# Designing a minibinder for a fungal ankyrin repeat protein

The target is an ankyrin repeat-containing domain protein from Botryosphaeriaceae.

Target sequence: MASPDEHHAQLNEKHQLIMDTCRSGDLGALQQLFIDCNITEGYPPVQPRGDLAKSPAPVTADLLETAVGHKHPEIVAFLLKTILTSTLSSCCTPTNPTSCSTNSTRGGALSEACDGGRTDPTIPDYLLDHGAAASEATGGPRGAPLGSAILGGQPVQLIQKMVAKGVPVSGIHVTLCLTARRADALQVLLESPSLRLSQEDAKKHLERVKEMGDDKLTAAISNHIEKAALGEKSEKRKWWAVFK

Starting binder: MKKFTKKDVEELIKKIKYKNGGKASKQTVKIVKKLTKYKTEDDLLFAASFITNPFERRIVLKAIWDKYRN

Nothing here was measured in a laboratory: the structures and the effects on binding are all computed predictions.

## Binder helices 3 and 4 against the target's helices

The first design combines L45N and K62R, and predicted affinity falls. In the starting binder, Leu45 of helix 3 rests against the target's Thr175, Leu176 and Thr179, while Lys62 of helix 4 forms a salt bridge with target Asp115. The variant cannot be placed reliably. Arginine keeps the positive charge, so a polar asparagine in leucine's place is the likelier culprit, though the swaps are not separated. The starting binder remains the parent, the best design so far, on which the next is built.

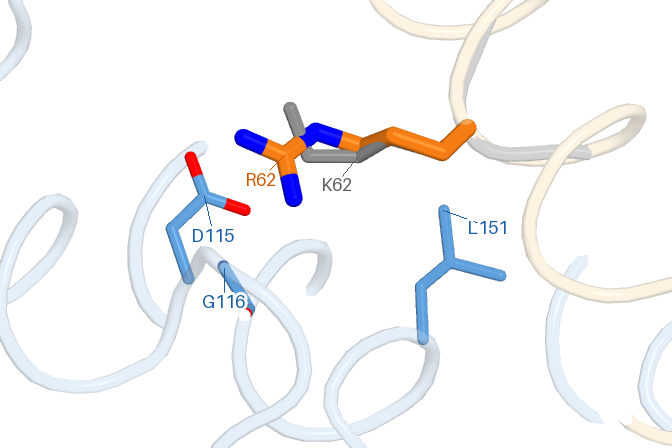
K62R overlaid on the parent's pose, with the old side chain in gray, the new one in orange and target Asp115, Gly116 and Leu151 in blue. Here and below, any dashes link polar atoms that lie close in one sampled model; only those that persist from model to model count as bonds in the text.

Q27N together with W65M is predicted to destabilize the complex. Binder Gln27, in helix 2, has no lasting contact, but Trp65 in helix 4 covers the target's Gly147, Leu151, Ile172 and Leu176. No trustworthy pose emerges after the swaps. A thin, flexible methionine may be a poor substitute for a broad ring on this nonpolar patch, and the parent stays.

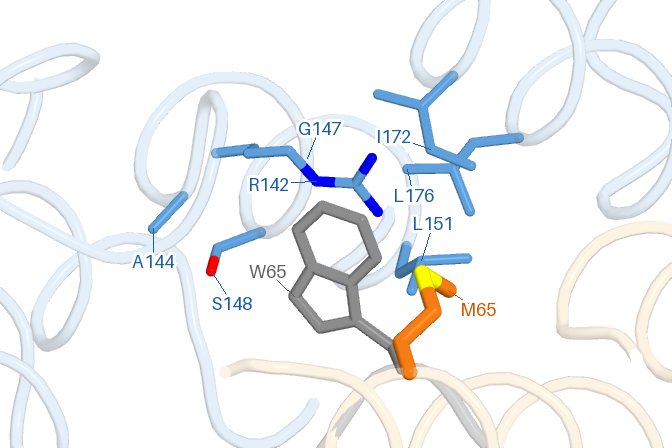
W65M laid onto the parent's pose, near target Gly147, Leu151, Ile172 and Leu176.

For R57E alone, the predicted effect is negative. Binder Arg57, in helix 4, lies close to target Arg181, so reversing its charge might seem to turn repulsion into attraction. Yet the glutamate design finds no well-defined pose and is dropped. The contacts do not explain this result.

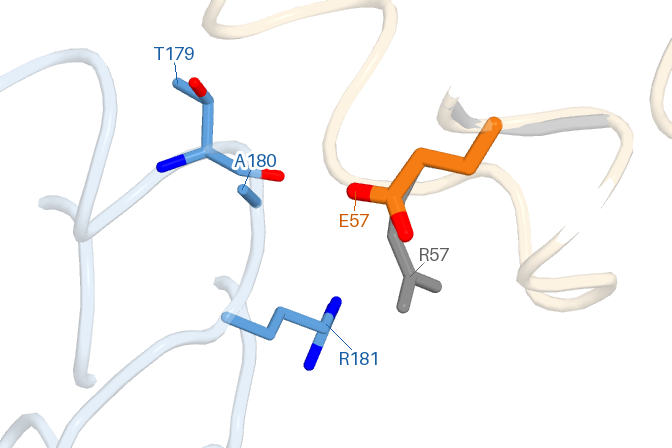
R57E superimposed on the parent's pose, beside target Thr179, Ala180 and Arg181.

With D42E and N70Q, predicted affinity rises. Binder Asp42, in helix 3, hydrogen bonds to target Thr175; glutamate, one methylene longer, keeps that bond and also packs against the threonine. The binder's terminal Asn70 only grazes target Pro141, and Gln70 has no persistent partner. Meanwhile binder Phe46 leaves target Glu211 and gains Thr175, Leu178 and Thr179. Better seating of helix 3 is a plausible cause, although neither swap can take sole credit. Both enter the new parent.

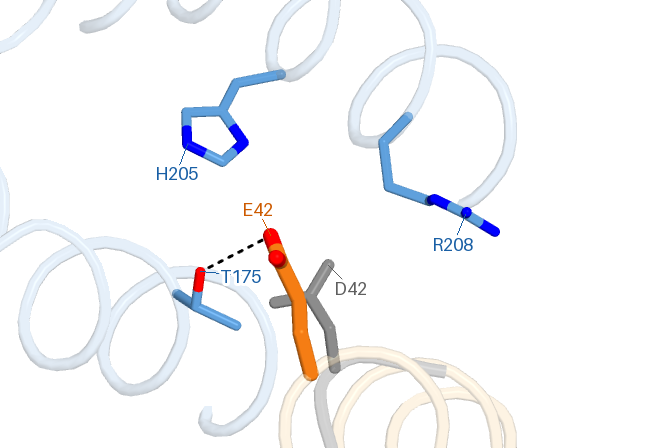
D42E with target Thr175, His205 and Arg208.

## The patch around target Gly147 and Leu151

W65F is predicted to stabilize the complex. The binder's smaller ring retains tryptophan's contacts with target Ala144, Gly147, Leu151 and Leu176 and gives up Ile172. Binder Glu42 also loses its hold on target Thr175. Contact losses do not explain an improvement, but phenylalanine may fit more comfortably over the small alanine and glycine, with no ring NH to bury. Phe65 is carried forward.

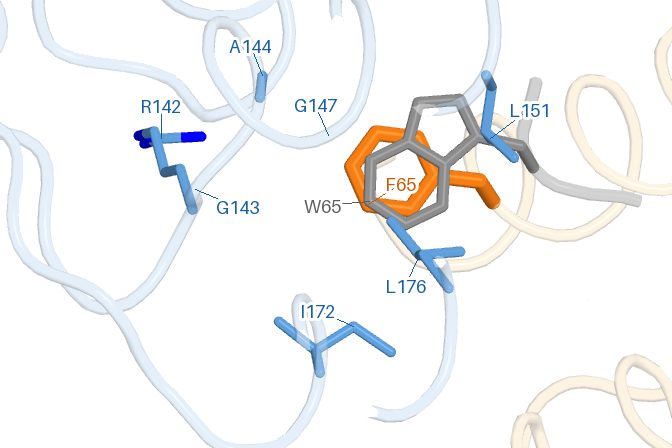
W65F among target Ala144, Gly147, Leu151, Ile172 and Leu176.

With F65D, predicted affinity decreases sharply. The ring that covers target Ala144, Gly147, Leu151 and Leu176 is gone, and the binder no longer docks convincingly. Burying a carboxylate means stripping away its water, a cost this nonpolar patch probably cannot repay. The parent keeps Phe65.

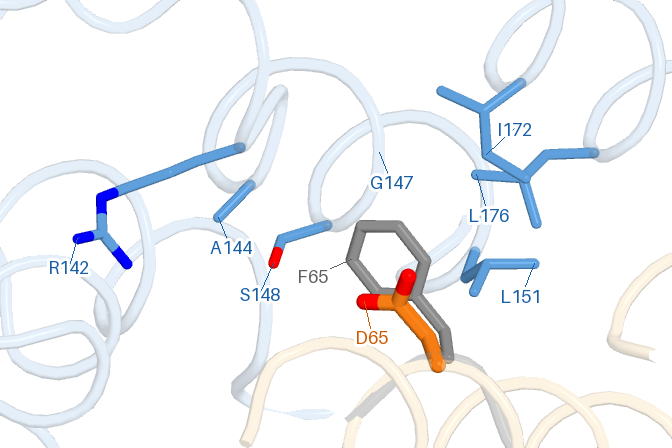
F65D placed on the parent's pose, with target Ala144, Gly147, Leu151 and Leu176.

## From target Met212 across to Leu151

The next design pairs F46W with Y68F, and predicted affinity increases. In the current parent, Phe46 of helix 3 packs only against target Arg208 and Met212. Tryptophan holds both and also reaches target Thr175, Leu178 and Thr179. Binder position 68, in helix 4, makes no steady contact with either side chain. Elsewhere, binder Lys62 gains target Ser148, binder Ser49 and Phe50 lose target Met212, and Ser49 loses its backbone hydrogen bond to target Arg181. The wider reach of the indole is the likely benefit, though F46W is not tested alone. This design becomes the parent.

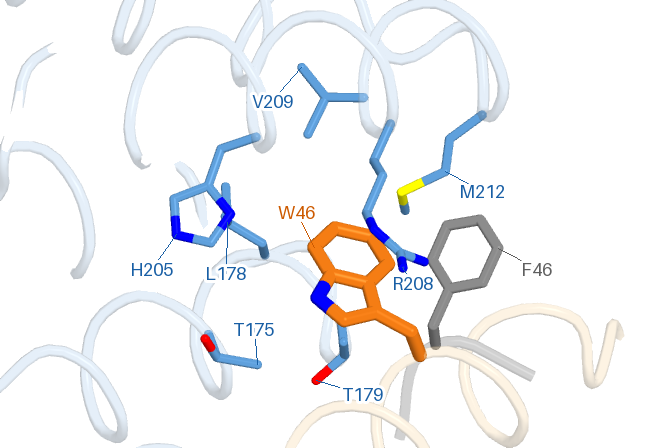
F46W with target Thr175, Leu178, Thr179, Arg208 and Met212.

R58L leaves predicted affinity about unchanged. Binder Arg58, in helix 4, merely brushes target Leu151, Gly152 and Gly153, whereas leucine packs against Leu151. Target Arg181 also regains its hydrogen bond with binder Ser49 and picks up a contact with binder Arg57. Added contacts need not bring a predicted gain, and the swap is not kept.

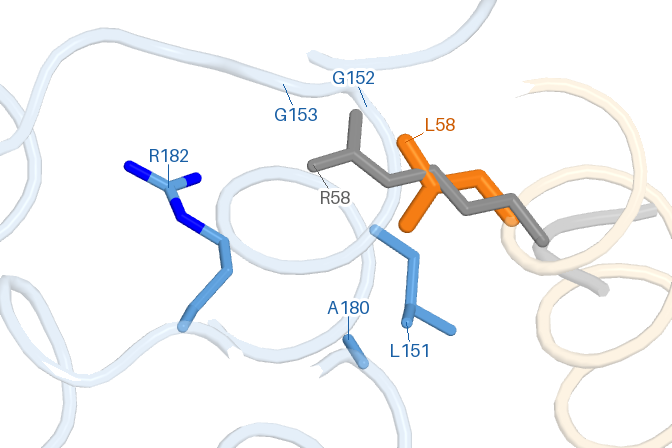
R58L beside target Leu151, Gly152 and Gly153.

For F55L with F65Y, the predicted effect is essentially neutral. At binder position 55, in helix 4, neither residue engages the target consistently in these poses. Binder Tyr65 lies on target Gly147, Leu151 and Leu176 as phenylalanine does, exchanging Ala144 for Gly143. The patch appears to accept either six-membered ring, and the parent is retained.

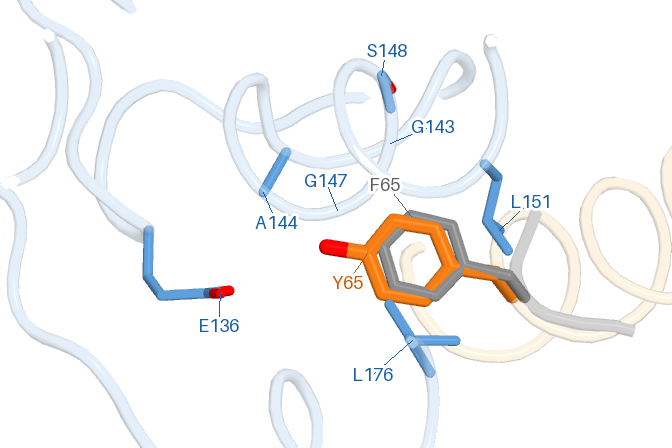
F65Y with target Gly143, Ala144, Gly147, Leu151 and Leu176.

## Around target Thr179 and Arg181

When S49G and F68Q are made together, the predicted effect is positive. Binder Ser49, in helix 3, leans on target Thr179; glycine instead makes a backbone hydrogen bond to target Arg181. Binder position 68 still has no regular partner. The pose shifts: binder Leu45 gains target Ile172, binder Phe50 gains target Glu211 and Met212, and binder Lys62 slips off target Ser148 and Leu151.

Glycine usually costs helix stability, but here removing a side chain may let helix 3 settle better. The hydrogen bond is unlikely to be the whole reason, since serine forms it in other designs, and F68Q may contribute. Both swaps pass into the parent.

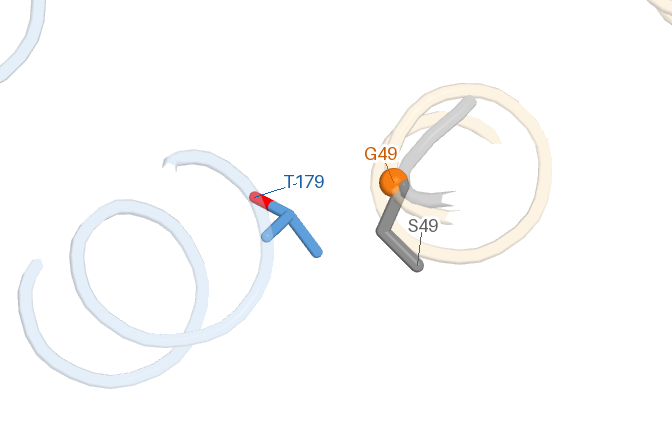
S49G near target Thr179, with the old binder laid onto the new pose.

Predicted affinity falls steeply with E41A and L61K. In the parent, Glu41 of helix 3 touches target Ile172, and Leu61 of helix 4 sits among target Leu151, Thr179 and Ala180. The variant has no dependable pose and is discarded. Putting a charge into that largely nonpolar site is the probable problem, though shortening Glu41 could add to it.

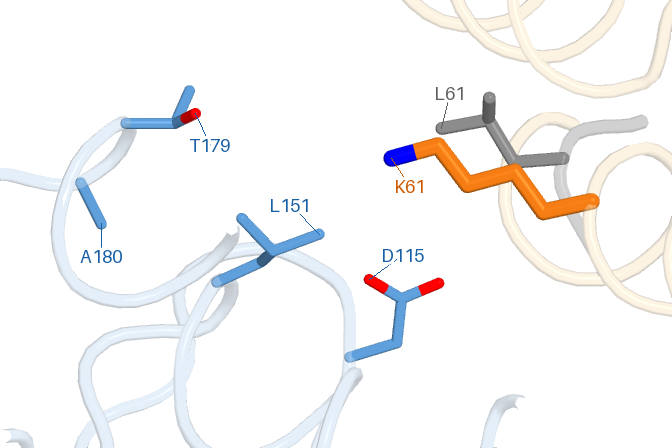
L61K with target Asp115, Leu151, Thr179 and Ala180.

K19E plus L61Y is predicted to destabilize the complex greatly. Binder Lys19, in helix 1, lies against target Met19 and forms salt bridges with target Asp62 and Glu65, which a glutamate would be expected to repel. Tyrosine at binder position 61 may also be too bulky for the space between target Leu151, Thr179 and Ala180. The new pose is uncertain and either swap could be responsible, so the loss cannot be apportioned. Neither is kept.

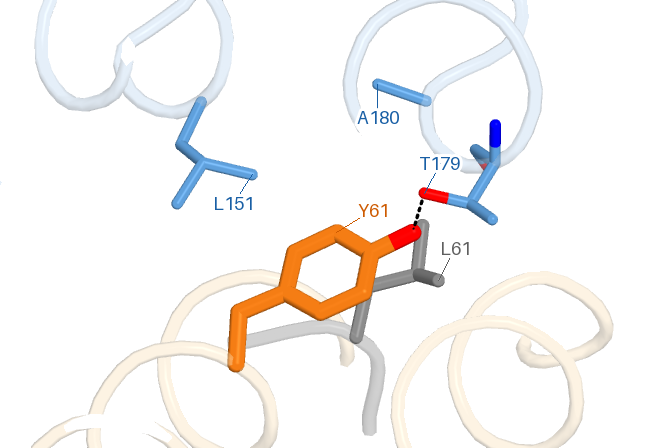
L61Y with target Leu151, Thr179 and Ala180.

## The surfaces at target Arg208 and Asp115

W46G alone has a strongly negative predicted effect. The parent's Trp46 now spans target Thr175, Leu178 and Thr179 on one side and His205, Arg208, Val209 and Met212 on the other. Glycine scarcely reaches Thr179 and Arg208, and binder Asp43 loses its salt bridge to target Arg208. This single swap isolates the importance of the side chain, which probably both fills the space and steadies the neighboring charge pair. Trp46 stays.

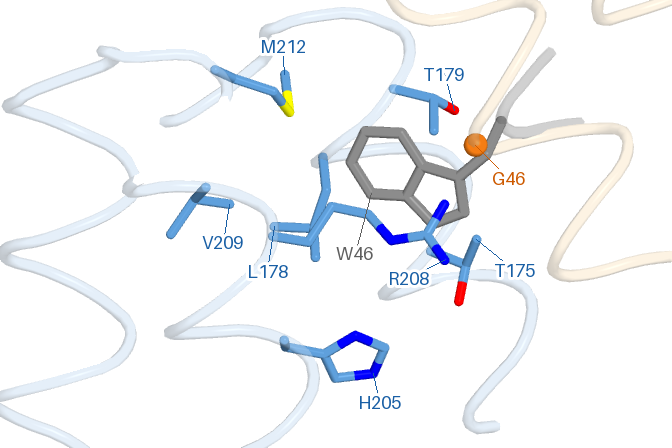
W46G among target Thr175, Leu178, Thr179, His205, Arg208, Val209 and Met212.

With I51F and K62Y, predicted affinity decreases by a wide margin. Binder Ile51, in a loop, lightly touches target Arg181, and binder Lys62 pairs with target Asp115. Neither replacement holds a steady contact. The binder shifts, its Glu41 leaving target Ile172 and its Arg69 losing a hydrogen bond to the backbone of target Arg142. The missing salt bridge may underlie the loss, though I51F cannot be excluded. The parent is unchanged.

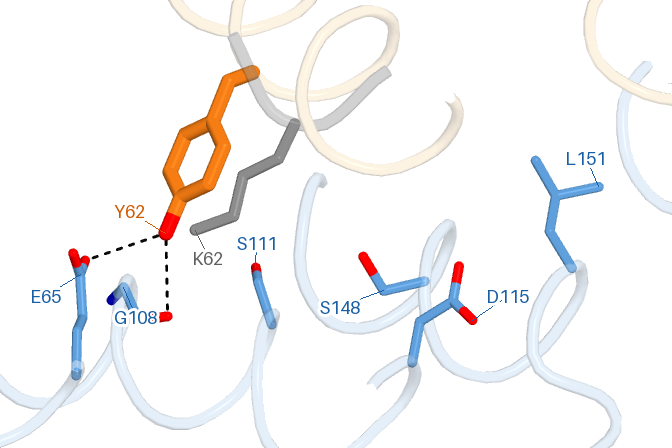
K62Y with target Ser111, Asp115, Ser148 and Leu151.

Combining W46Y with K62Y is predicted to destabilize the complex severely. Binder Tyr46 keeps target Thr179, Arg208 and Met212 and hydrogen bonds to His205, but lacks tryptophan's contacts with Thr175, Leu178 and Val209. Binder Tyr62 this time packs against target Asp115 and Leu151, with hydrogen bonds to Asp115 and the backbones of Gly116 and Gly152. Binder Glu41 gains a salt bridge to target Arg142, binder Arg69 loses its bond to that residue, and binder Leu45 trades target Ile172 for Thr179. The new interactions apparently cannot replace the larger ring, the lysine's charge, or both. The design is set aside.

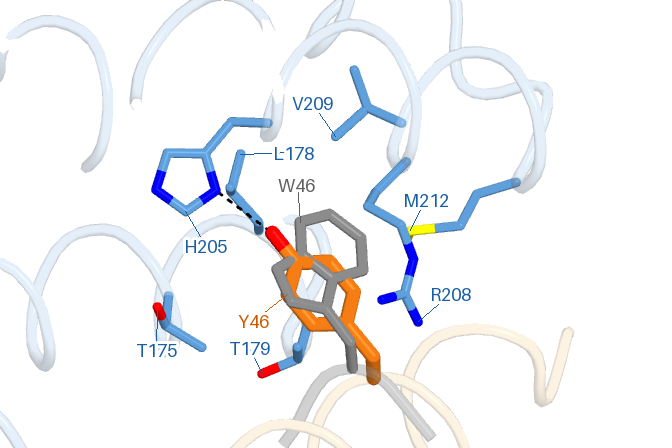
W46Y with target Thr175, Leu178, Thr179, His205, Arg208, Val209 and Met212.

## The whole interface

The best design overall is the parent produced by S49G and F68Q. Relative to the start it carries D42E, F46W, S49G, W65F, Y68Q and N70Q. Its predicted affinity is far higher, and its interface is modelled with confidence.

Final binder: MKKFTKKDVEELIKKIKYKNGGKASKQTVKIVKKLTKYKTEEDLLWAAGFITNPFERRIVLKAIFDKQRQ

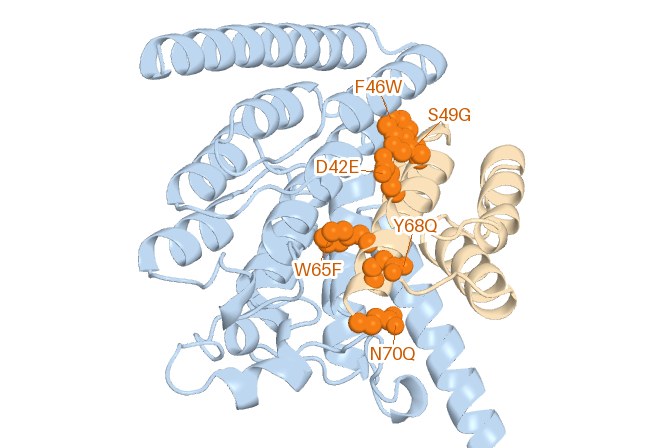
The final complex, with the target in pale blue, the binder in pale orange and side chains that differ from the start as orange spheres.

The predictions favor a nonpolar center on binder helices 3 and 4. Position 46 does best with tryptophan, which reaches from target Thr175 to Met212. Position 65 favors an aromatic ring over target Gly147 and Leu151, with phenylalanine ahead of tryptophan and tyrosine apparently tolerated. Paired swaps suggest keeping leucine at binder positions 45 and 61 and using glycine at 49.

Around that center, the favored design matches charges: binder Glu42 and Asp43 with target Arg208, binder Lys62 with target Asp115, and binder Lys15 and Lys19 with target Asp62, Lys19 also reaching target Glu65.

The predictions argue directly against glycine at binder position 46, aspartate at 65 and glutamate at 57. Less certainly, because other swaps accompany them, they disfavor asparagine at 45, methionine at 65, lysine or tyrosine at 61, tyrosine at 62 and a reversed charge at 19.